How does a helical binder grip a surface that mixes greasy side chains with polar backbone and charged groups? Covering nonpolar surface releases ordered water, but a polar group buried along with it needs a new partner. That is the problem posed by this site on a lipocalin-like domain-containing protein from Siphonobacter. The structures here are models, so every effect on binding is a prediction, with no measurement behind it.

Target sequence: MKKSLMLLALSAAFIFGCKKDDDNTNDGGTNNTKAALIKTWQSQSVVAYDVNSVIKQLPIYARGGSANLYDFGSFSVTFKSDGTFQRNDLDGANTTGTWALASDNKTITMTSTSGAVLKYSAESVTDKTATFKYILNVKNPTGIDAQIIDKAKSLGSPVQDGAYLNLVVTPK

Starting binder, a 77-residue minibinder: QLSEEEEKEAAKELVQYLKEIQEIFESDGSIEDQIKDIKKKLKKLEKKAKKEGSDPKLEFAIKILKSFLSFLEVKQQ

Structure prediction before any mutation:
Amino acid sequence: MKKSLMLLALSAAFIFGCKKDDDNTNDGGTNNTKAALIKTWQSQSVVAYDVNSVIKQLPIYARGGSANLYDFGSFSVTFKSDGTFQRNDLDGANTTGTWALASDNKTITMTSTSGAVLKYSAESVTDKTATFKYILNVKNPTGIDAQIIDKAKSLGSPVQDGAYLNLVVTPK
Amino acid sequence: QLSEEEEKEAAKELVQYLKEIQEIFESDGSIEDQIKDIKKKLKKLEKKAKKEGSDPKLEFAIKILKSFLSFLEVKQQ
Repeated sequence: MKKSLMLLALSAAFIFGCKKDDDNTNDGGTNNTKAALIKTWQSQSVVAYDVNSVIKQLPIYARGGSANLYDFGSFSVTFKSDGTFQRNDLDGANTTGTWALASDNKTITMTSTSGAVLKYSAESVTDKTATFKYILNVKNPTGIDAQIIDKAKSLGSPVQDGAYLNLVVTPK
Repeated sequence: QLSEEEEKEAAKELVQYLKEIQEIFESDGSIEDQIKDIKKKLKKLEKKAKKEGSDPKLEFAIKILKSFLSFLEVKQQ
């Protein structure tokens, strides 16, 4: 049955076309996801999913959009070949530490210098775009989690466990 | 200060607006169809705000519709 069959289920690869994946196959080799990740990524669009029982999809940000709910323009994440990362969050925090891509070529784990762990699921990655799924930490929100959750609460829109963001990113 | 009952009523009105917005996106329509439907709903809610005076729930629903429209228009290019 049709629950949340919105075409706004916005993986970056689908929105920007499948041709980018084919280019990665020809020049970077098939399954060279780790090498493609090694760059600085900035937000192109952000959509929240499964926010609560009513809000199944909620566009947050599109670069160049005239009516964004949150400005993700300053968000970025850099993955380096030496195994380190840097991330600029919406609260102005600059977080650094180590990163790893799991053997599934999807799970990205970032461990900050303070020991905090954050994970993305890399739903798609090419040299030109990626889609990172980020499950909001609703129970202990910090950074981007807290800003979205607090704003949603102030407007009477609670955020349930399992709510997630799809971050479509492009090279900076 | 809002009573508990007034806060519950405000939440119900917001839920109704949000359900109507989500129903636009539950269709199997194209991006062009979704833009058309969003514009129609936005026009209706903006007229309601002018006639009845805006409230926070209606303002949020309008803001969400504008966000969807903005997002789809960027995507359509």

The binder meets the target with its first and third helices. Each trial makes substitutions in the best binder so far, called the parent, and is compared with it.

Q: In trial 1, what does Ile24Trp/Phe68Asn do?

A: It is predicted to bind far worse, and the starting design remains the parent. In helix 3, Phe68 covers target Leu58 and Pro59, whereas the small, polar Asn68 reaches only Pro59. Position 24 in helix 1 has no lasting contact either way. Binder Gln22 also loses target Ile55 and its hydrogen bonds to the backbone of target Lys56 and Gln57, which may account for part of the cost.

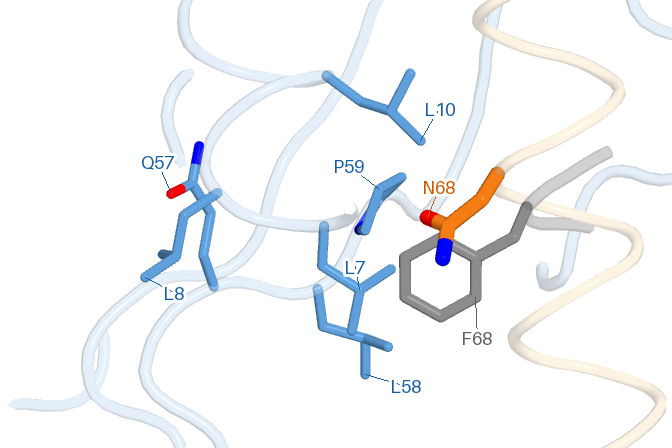
Phe68Asn near target Gln57, Leu58 and Pro59, with the old side chain gray, the new one orange and target residues blue. Dashes in these pictures mark polar contacts in a single prediction; the description keeps to bonds found in a majority of the models.

Q: Trial 2 makes Lys19Phe/Gln34Glu, in helices 1 and 2. How does it fare?

A: The modelled interface deteriorates, so the parent stays. Lys19 only grazes target Val54, and Gln34 target Leu7 and Leu8; neither replacement holds a contact. Binder Val15 gains target Val54 while binder Gln22 loses target Ile55. These small shifts offer no clear explanation.

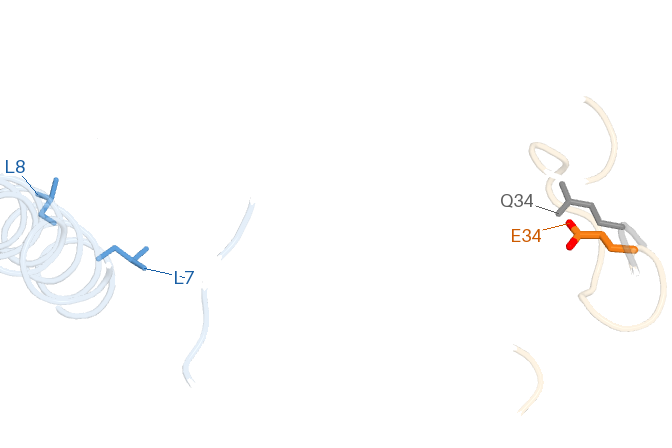
Gln34Glu beside target Leu7 and Leu8.

Q: What follows from Phe25Leu/Ser30Thr in trial 3?

A: This pair is expected to hurt and is dropped. Phe25 in helix 1 rests against target Leu8, a contact the smaller leucine lacks, and loop position 30 stays clear of the target. Binder Gln22 again loses target Ile55, along with its bond to the Lys56 backbone. The ring may help seat helix 1.

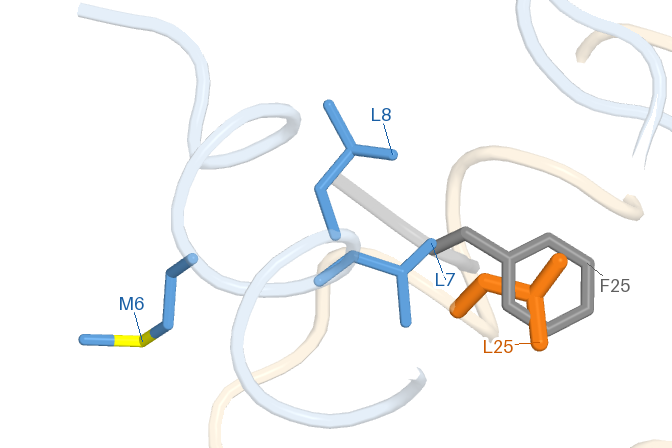
Phe25Leu with target Met6, Leu7 and Leu8.

Q: Trial 4 tests Gln22Leu/Phe68Tyr. What is the result?

A: Predicted binding is much worse, and the parent is kept. The binder shifts its pose. Leucine has no amide to bond with the backbone of target Lys56 and Gln57, and Leu22 lies against target Leu5 instead of Ile55. Tyr68 keeps target Pro59 and bonds to the Gln57 backbone while giving up Leu58, apparently too little compensation.

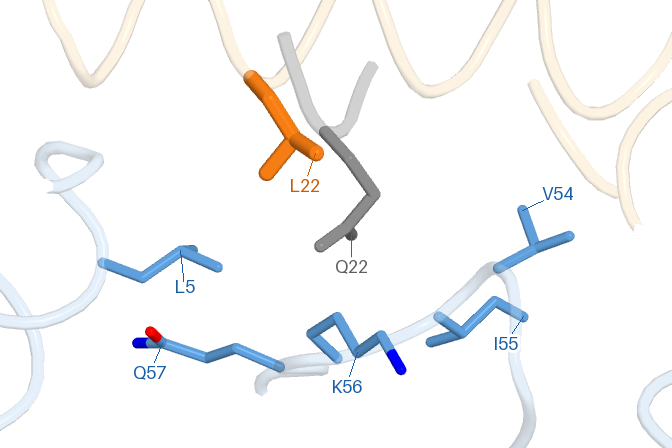
Gln22Leu with target Leu5, Ile55, Lys56 and Gln57.

Q: How does Glu26Leu/Phe71Tyr perform in trial 5?

A: It is predicted to bind better and becomes the parent. Glu26 in helix 1 merely brushes target Lys3 and Leu5, but Leu26 settles against target Gln57. In helix 3, Tyr71 preserves the ring's contacts with target Val47 and Pro59 and adds Ser45, a polar neighbor plausibly suited to its hydroxyl. Either substitution, or both, could supply the gain.

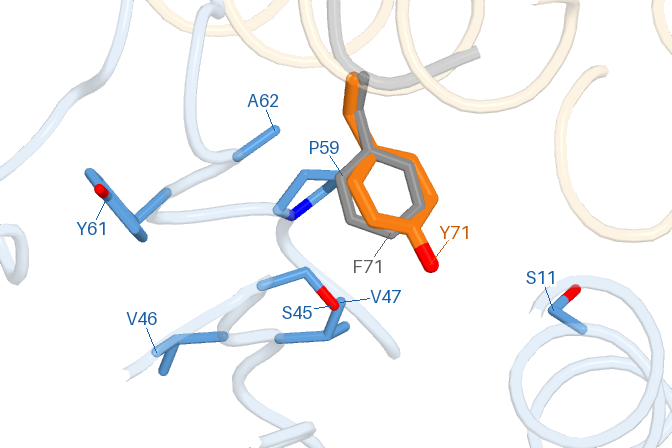
Phe71Tyr among target Ser45, Val47, Pro59 and Ala62.

Q: Trial 6 introduces Gly29Asp/Lys57Arg, in a loop and in helix 3. What happens?

A: The modelled interface improves, and both substitutions are carried forward. Neither position has a persistent target contact before or after, so contacts do not explain the result. An effect on the binder's own shape is possible.

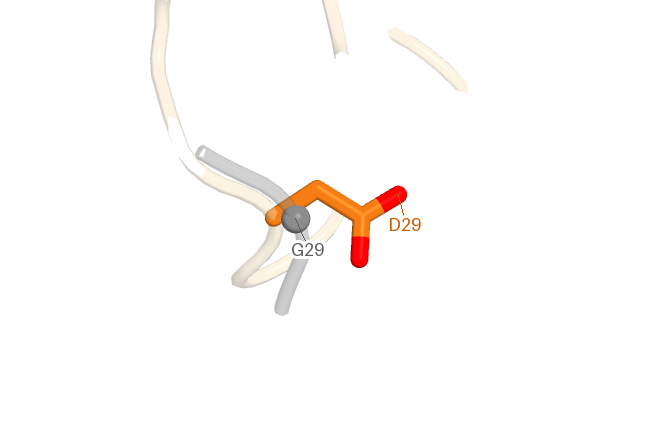
Gly29Asp, with no target residue near enough to be drawn.

Q: What is the effect of Ser70Met/Tyr71Thr in trial 7?

A: It is expected to hurt badly and is discarded. No reliable placement emerges for the variant, so its contacts are unknown. In the parent, Ser70 hydrogen-bonds to the backbone of the target loop at Ser66 and Ala67. Methionine lacks the hydroxyl for this, and threonine is probably too short to span target Ser45, Val47 and Pro59 as Tyr71 does.

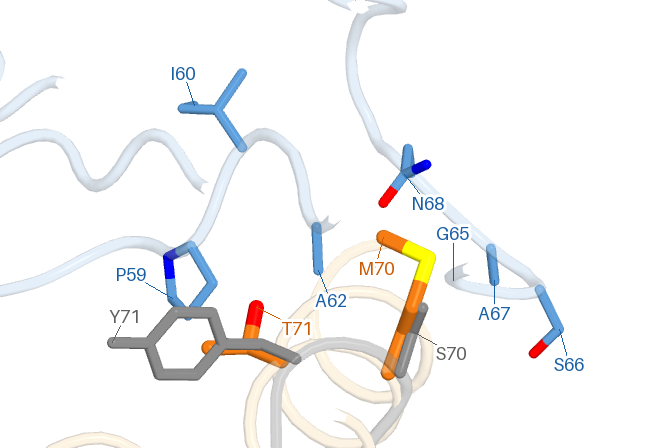
Ser70Met/Tyr71Thr laid onto the parent's pose, near target Pro59, Ala62, Ser66 and Ala67.

Q: And Phe25Asn/Val74Trp, in trial 8?

A: This variant is predicted to bind much worse, leaving the parent in place. Its position on the target is uncertain. In this parent, Phe25 lies against target Gln57 and Pro59, and Val74 in helix 3 meets target Ala62. Asparagine removes a broad nonpolar face and tryptophan may crowd the loop after Ala62, but their effects cannot be separated.

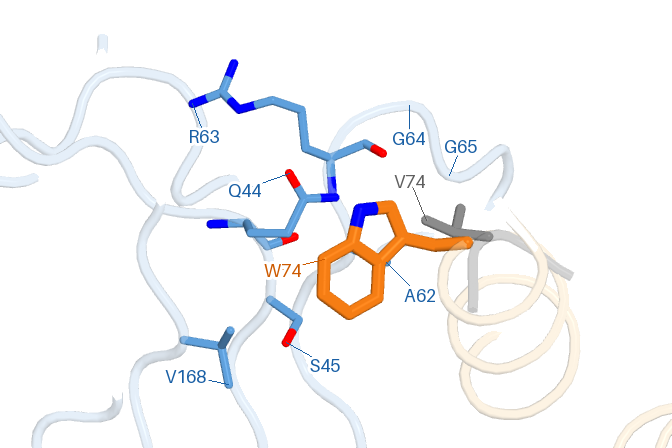
Val74Trp laid onto the parent's pose, near target Ala62, Arg63 and Gly64.

Q: Trial 9 makes Leu26Phe/Tyr71Phe. How does it compare?

A: The modelled interface deteriorates, and the parent stands. Leu26 touches target Lys56 and Gln57; Phe26 keeps Lys56 but trades Gln57 for Leu5. Phe71 retains target Val47 and Pro59 while losing Ser45. The contacts gained in trial 5 thus disappear together, which suggests that at least one matters.

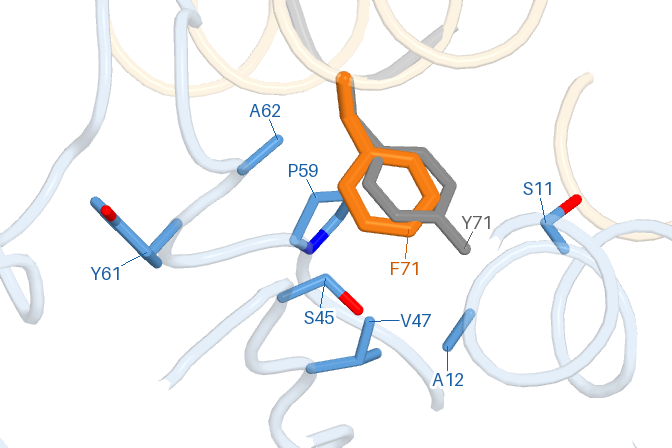
Tyr71Phe near target Ser45, Val47 and Pro59, with the parent laid onto the new pose.

Q: What does Leu18Thr/Phe25Tyr, both in helix 1, do in trial 10?

A: It is predicted to bind worse and is set aside. Thr18 still meets target Val54 and Ile55, and Tyr25 still meets target Gln57 and Pro59, so the partners do not explain the loss. Each substitution adds a hydroxyl, which could be costly to bury.

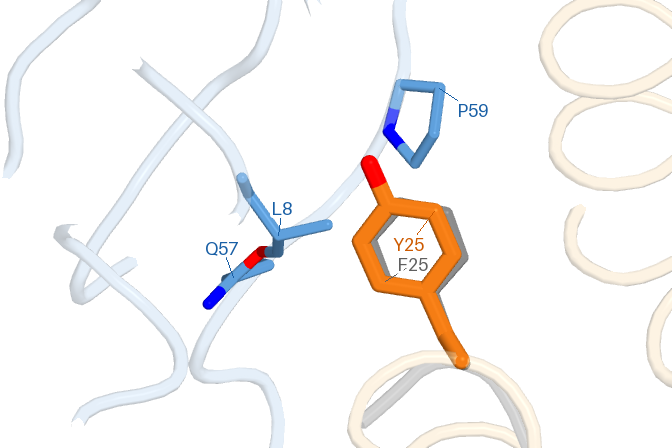
Phe25Tyr near target Gln57 and Pro59, with the parent laid onto the new pose.

Q: Trial 11 puts Lys63Glu/Phe68Leu into helix 3. What is the outcome?

A: The pair is expected to help, and this design becomes the parent. Lys63 leans on target Leu69 and, in the starting design, sits near the like charge of target Lys151. Glu63 forms a salt bridge with that lysine. Leu68 keeps target Pro59 but gives up Gln57 and Leu58, and binder Leu18, Phe60 and Tyr71 lose target Val54, Ser157 and Ser45, respectively. With packing reduced, the charge reversal is the likelier source of the gain, though it is not tested alone.

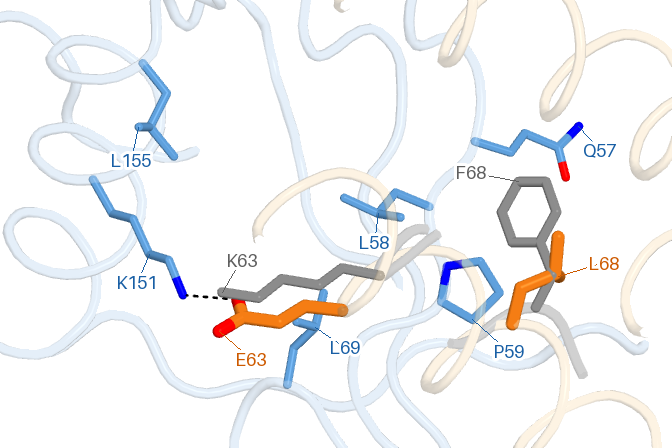
Lys63Glu/Phe68Leu with target Leu58, Pro59, Leu69 and Lys151.

Q: How does Gln22Asn/Pro56Val fare in trial 12?

A: Predicted binding is worse, so neither substitution is kept. Asn22 preserves the contact with target Ile55 and the backbone bonds to Lys56 and Gln57. Val56 in helix 3 rests on target Leu155, which Pro56 only skims. Nothing in these contacts accounts for the decline, although a shorter amide might make the same bonds with poorer geometry.

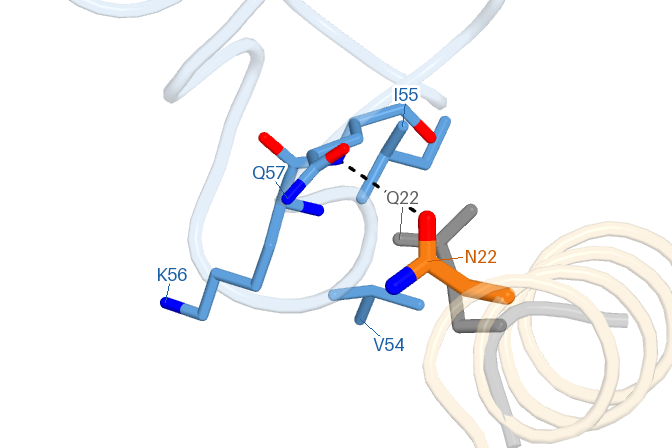
Gln22Asn beside target Ile55, Lys56 and Gln57.

Q: Trial 13 tries Leu14Ile/Leu18Asn in helix 1. What comes of it?

A: The modelled interface is about as good as before, and the parent is retained. Ile14 loses a faint contact with target Leu155, which binder Arg57 now meets. Asn18 touches target Ile55 just as Leu18 does, suggesting that position 18 need not be hydrophobic in this parent.

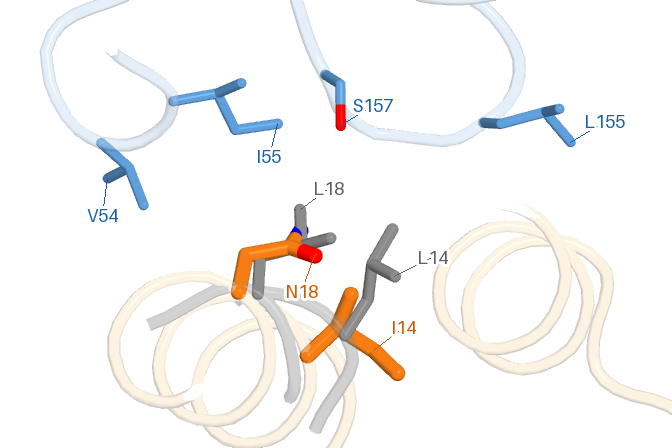
Leu14Ile/Leu18Asn near target Val54, Ile55 and Leu155.

Q: In trial 14, what does Phe25Leu/Phe60Leu do?

A: It is expected to hurt, and the parent stays. Leu25 holds target Pro59 but no longer reaches Gln57. Leu60 in helix 3 keeps target Leu155, and binder Glu63 gains target Leu69. Both substitutions replace a ring with a smaller side chain, so reduced coverage is a reasonable explanation.

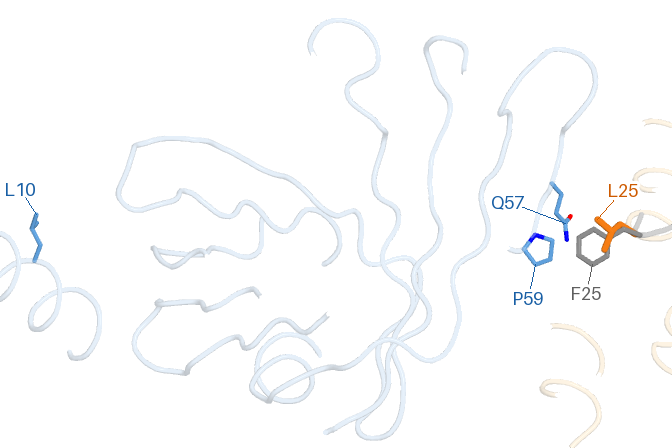
Phe25Leu with target Leu10, Gln57 and Pro59.

Q: What about Phe25Thr/Arg57Ile, in trial 15?

A: The modelled interface deteriorates sharply, and the variant is dropped. Thr25 loses target Pro59 and hardly reaches Gln57, while binder position 57 only grazes target Leu155 either way. Binder Leu26 loses target Lys56, and binder Ser67 its bond to the Pro59 backbone. New helix 3 contacts with target Asn68 and Leu69 do not make up for this. Removing the ring may unsettle both helices.

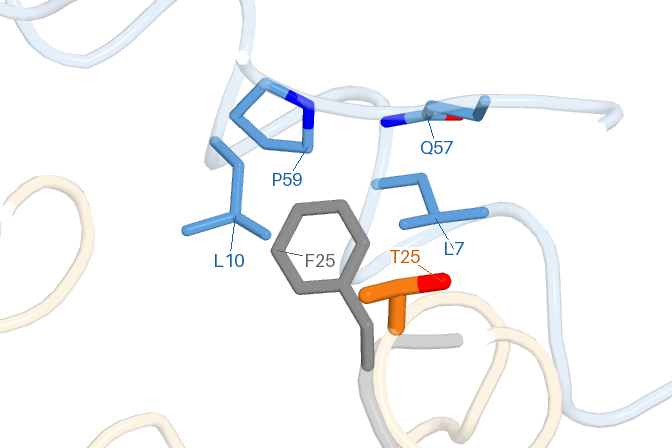
Phe25Thr near target Gln57 and Pro59.

Q: Trial 16 makes Ser70Tyr/Lys75Trp in helix 3. How does it do?

A: It is predicted to bind far worse and is not adopted. Modelling gives no dependable bound arrangement. The parent's Ser70 nestles against target Gly65 and Ala67 and bonds to the loop backbone, whereas Lys75 has no regular partner. Tyrosine, like methionine earlier, is probably too large for position 70, though Trp75 may contribute.

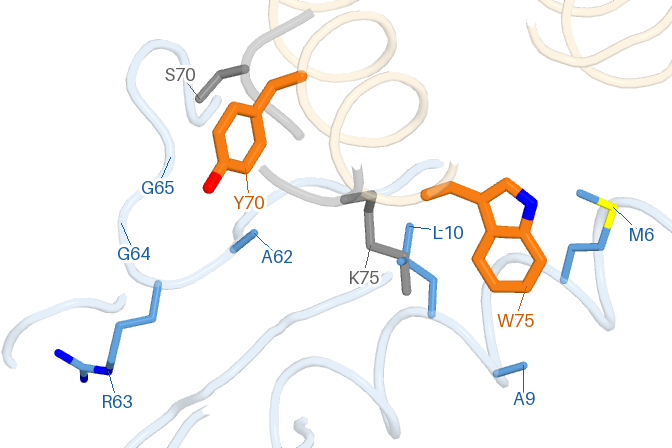
Ser70Tyr/Lys75Trp near target Ala62, Arg63, Gly64 and Gly65.

Q: What results from Leu26Glu/Tyr71Phe in trial 17?

A: A large loss in binding is predicted, so the parent holds. This pair reverses trial 5. Glu26 only brushes target Lys56 and Gln57, where leucine sits snugly, and Phe71 keeps target Val47 and Pro59 but loses Ala62. Trial 9 also has Phe71 and suffers less, hinting that glutamate suits position 26 poorly, although the parents differ.

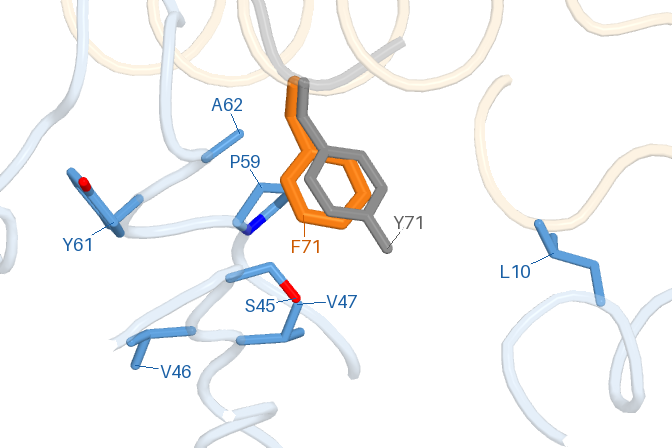
Tyr71Phe with target Val47, Pro59 and Ala62.

Q: Trial 18 tests Pro56Trp/Tyr71Ile. What is its effect?

A: It is expected to hurt greatly, and the parent is unchanged. The variant cannot be placed with confidence. Isoleucine probably cannot cover target Val47, Pro59 and Ala62 as the Tyr71 ring does, echoing threonine in trial 7. Tryptophan also adds considerable bulk where Pro56 just skims target Leu155, so the cause remains uncertain.

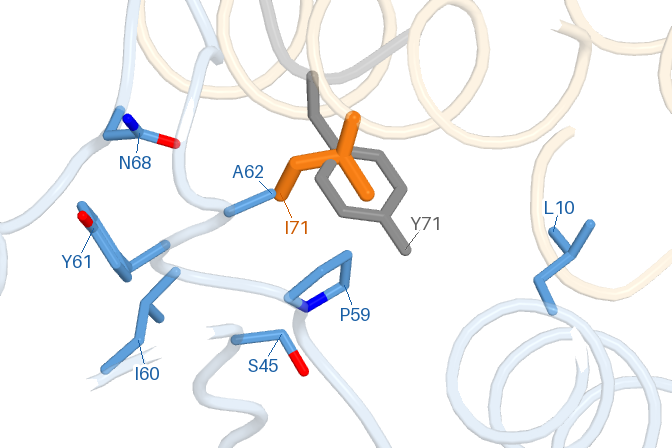
Tyr71Ile near target Ser45, Pro59 and Ala62.

The best design overall comes from trial 11 and carries Glu26Leu/Gly29Asp/Lys57Arg/Lys63Glu/Phe68Leu/Phe71Tyr. It is predicted to bind far better than the start, and its interface is modelled with confidence.

Final sequence: QLSEEEEKEAAKELVQYLKEIQEIFLSDDSIEDQIKDIKKKLKKLEKKAKKEGSDPRLEFAIEILKSLLSYLEVKQQ

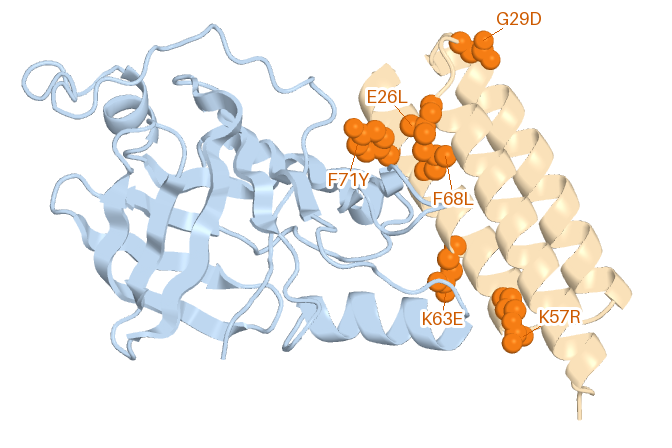
The whole final complex, with the target pale blue, the binder pale orange and side chains that differ from the start as orange spheres.

Because substitutions come in pairs, the preferences of single positions are inferences. In helix 1, the predictions favor Gln22 bonding to the backbone of target Lys56 and Gln57, a phenylalanine at 25 over target Gln57 and Pro59, and a leucine at 26 against target Lys56 and Gln57. Position 18, beside target Ile55, appears more forgiving.

In helix 3, they favor a tyrosine at 71 across target Val47, Pro59 and Ala62, an acid at 63 facing target Lys151, and a small serine at 70 bonding to the target's loop backbone. Binder Ser67 bonds to the backbone of target Pro59, and nonpolar Phe60, Ile64, Leu68 and Val74 meet target Leu155, Leu58, Pro59 and Ala62, respectively. The predictions argue against losing the rings at 25 and 71, removing the amide at 22, placing polar groups at 68, and adding bulk at 70 or 74.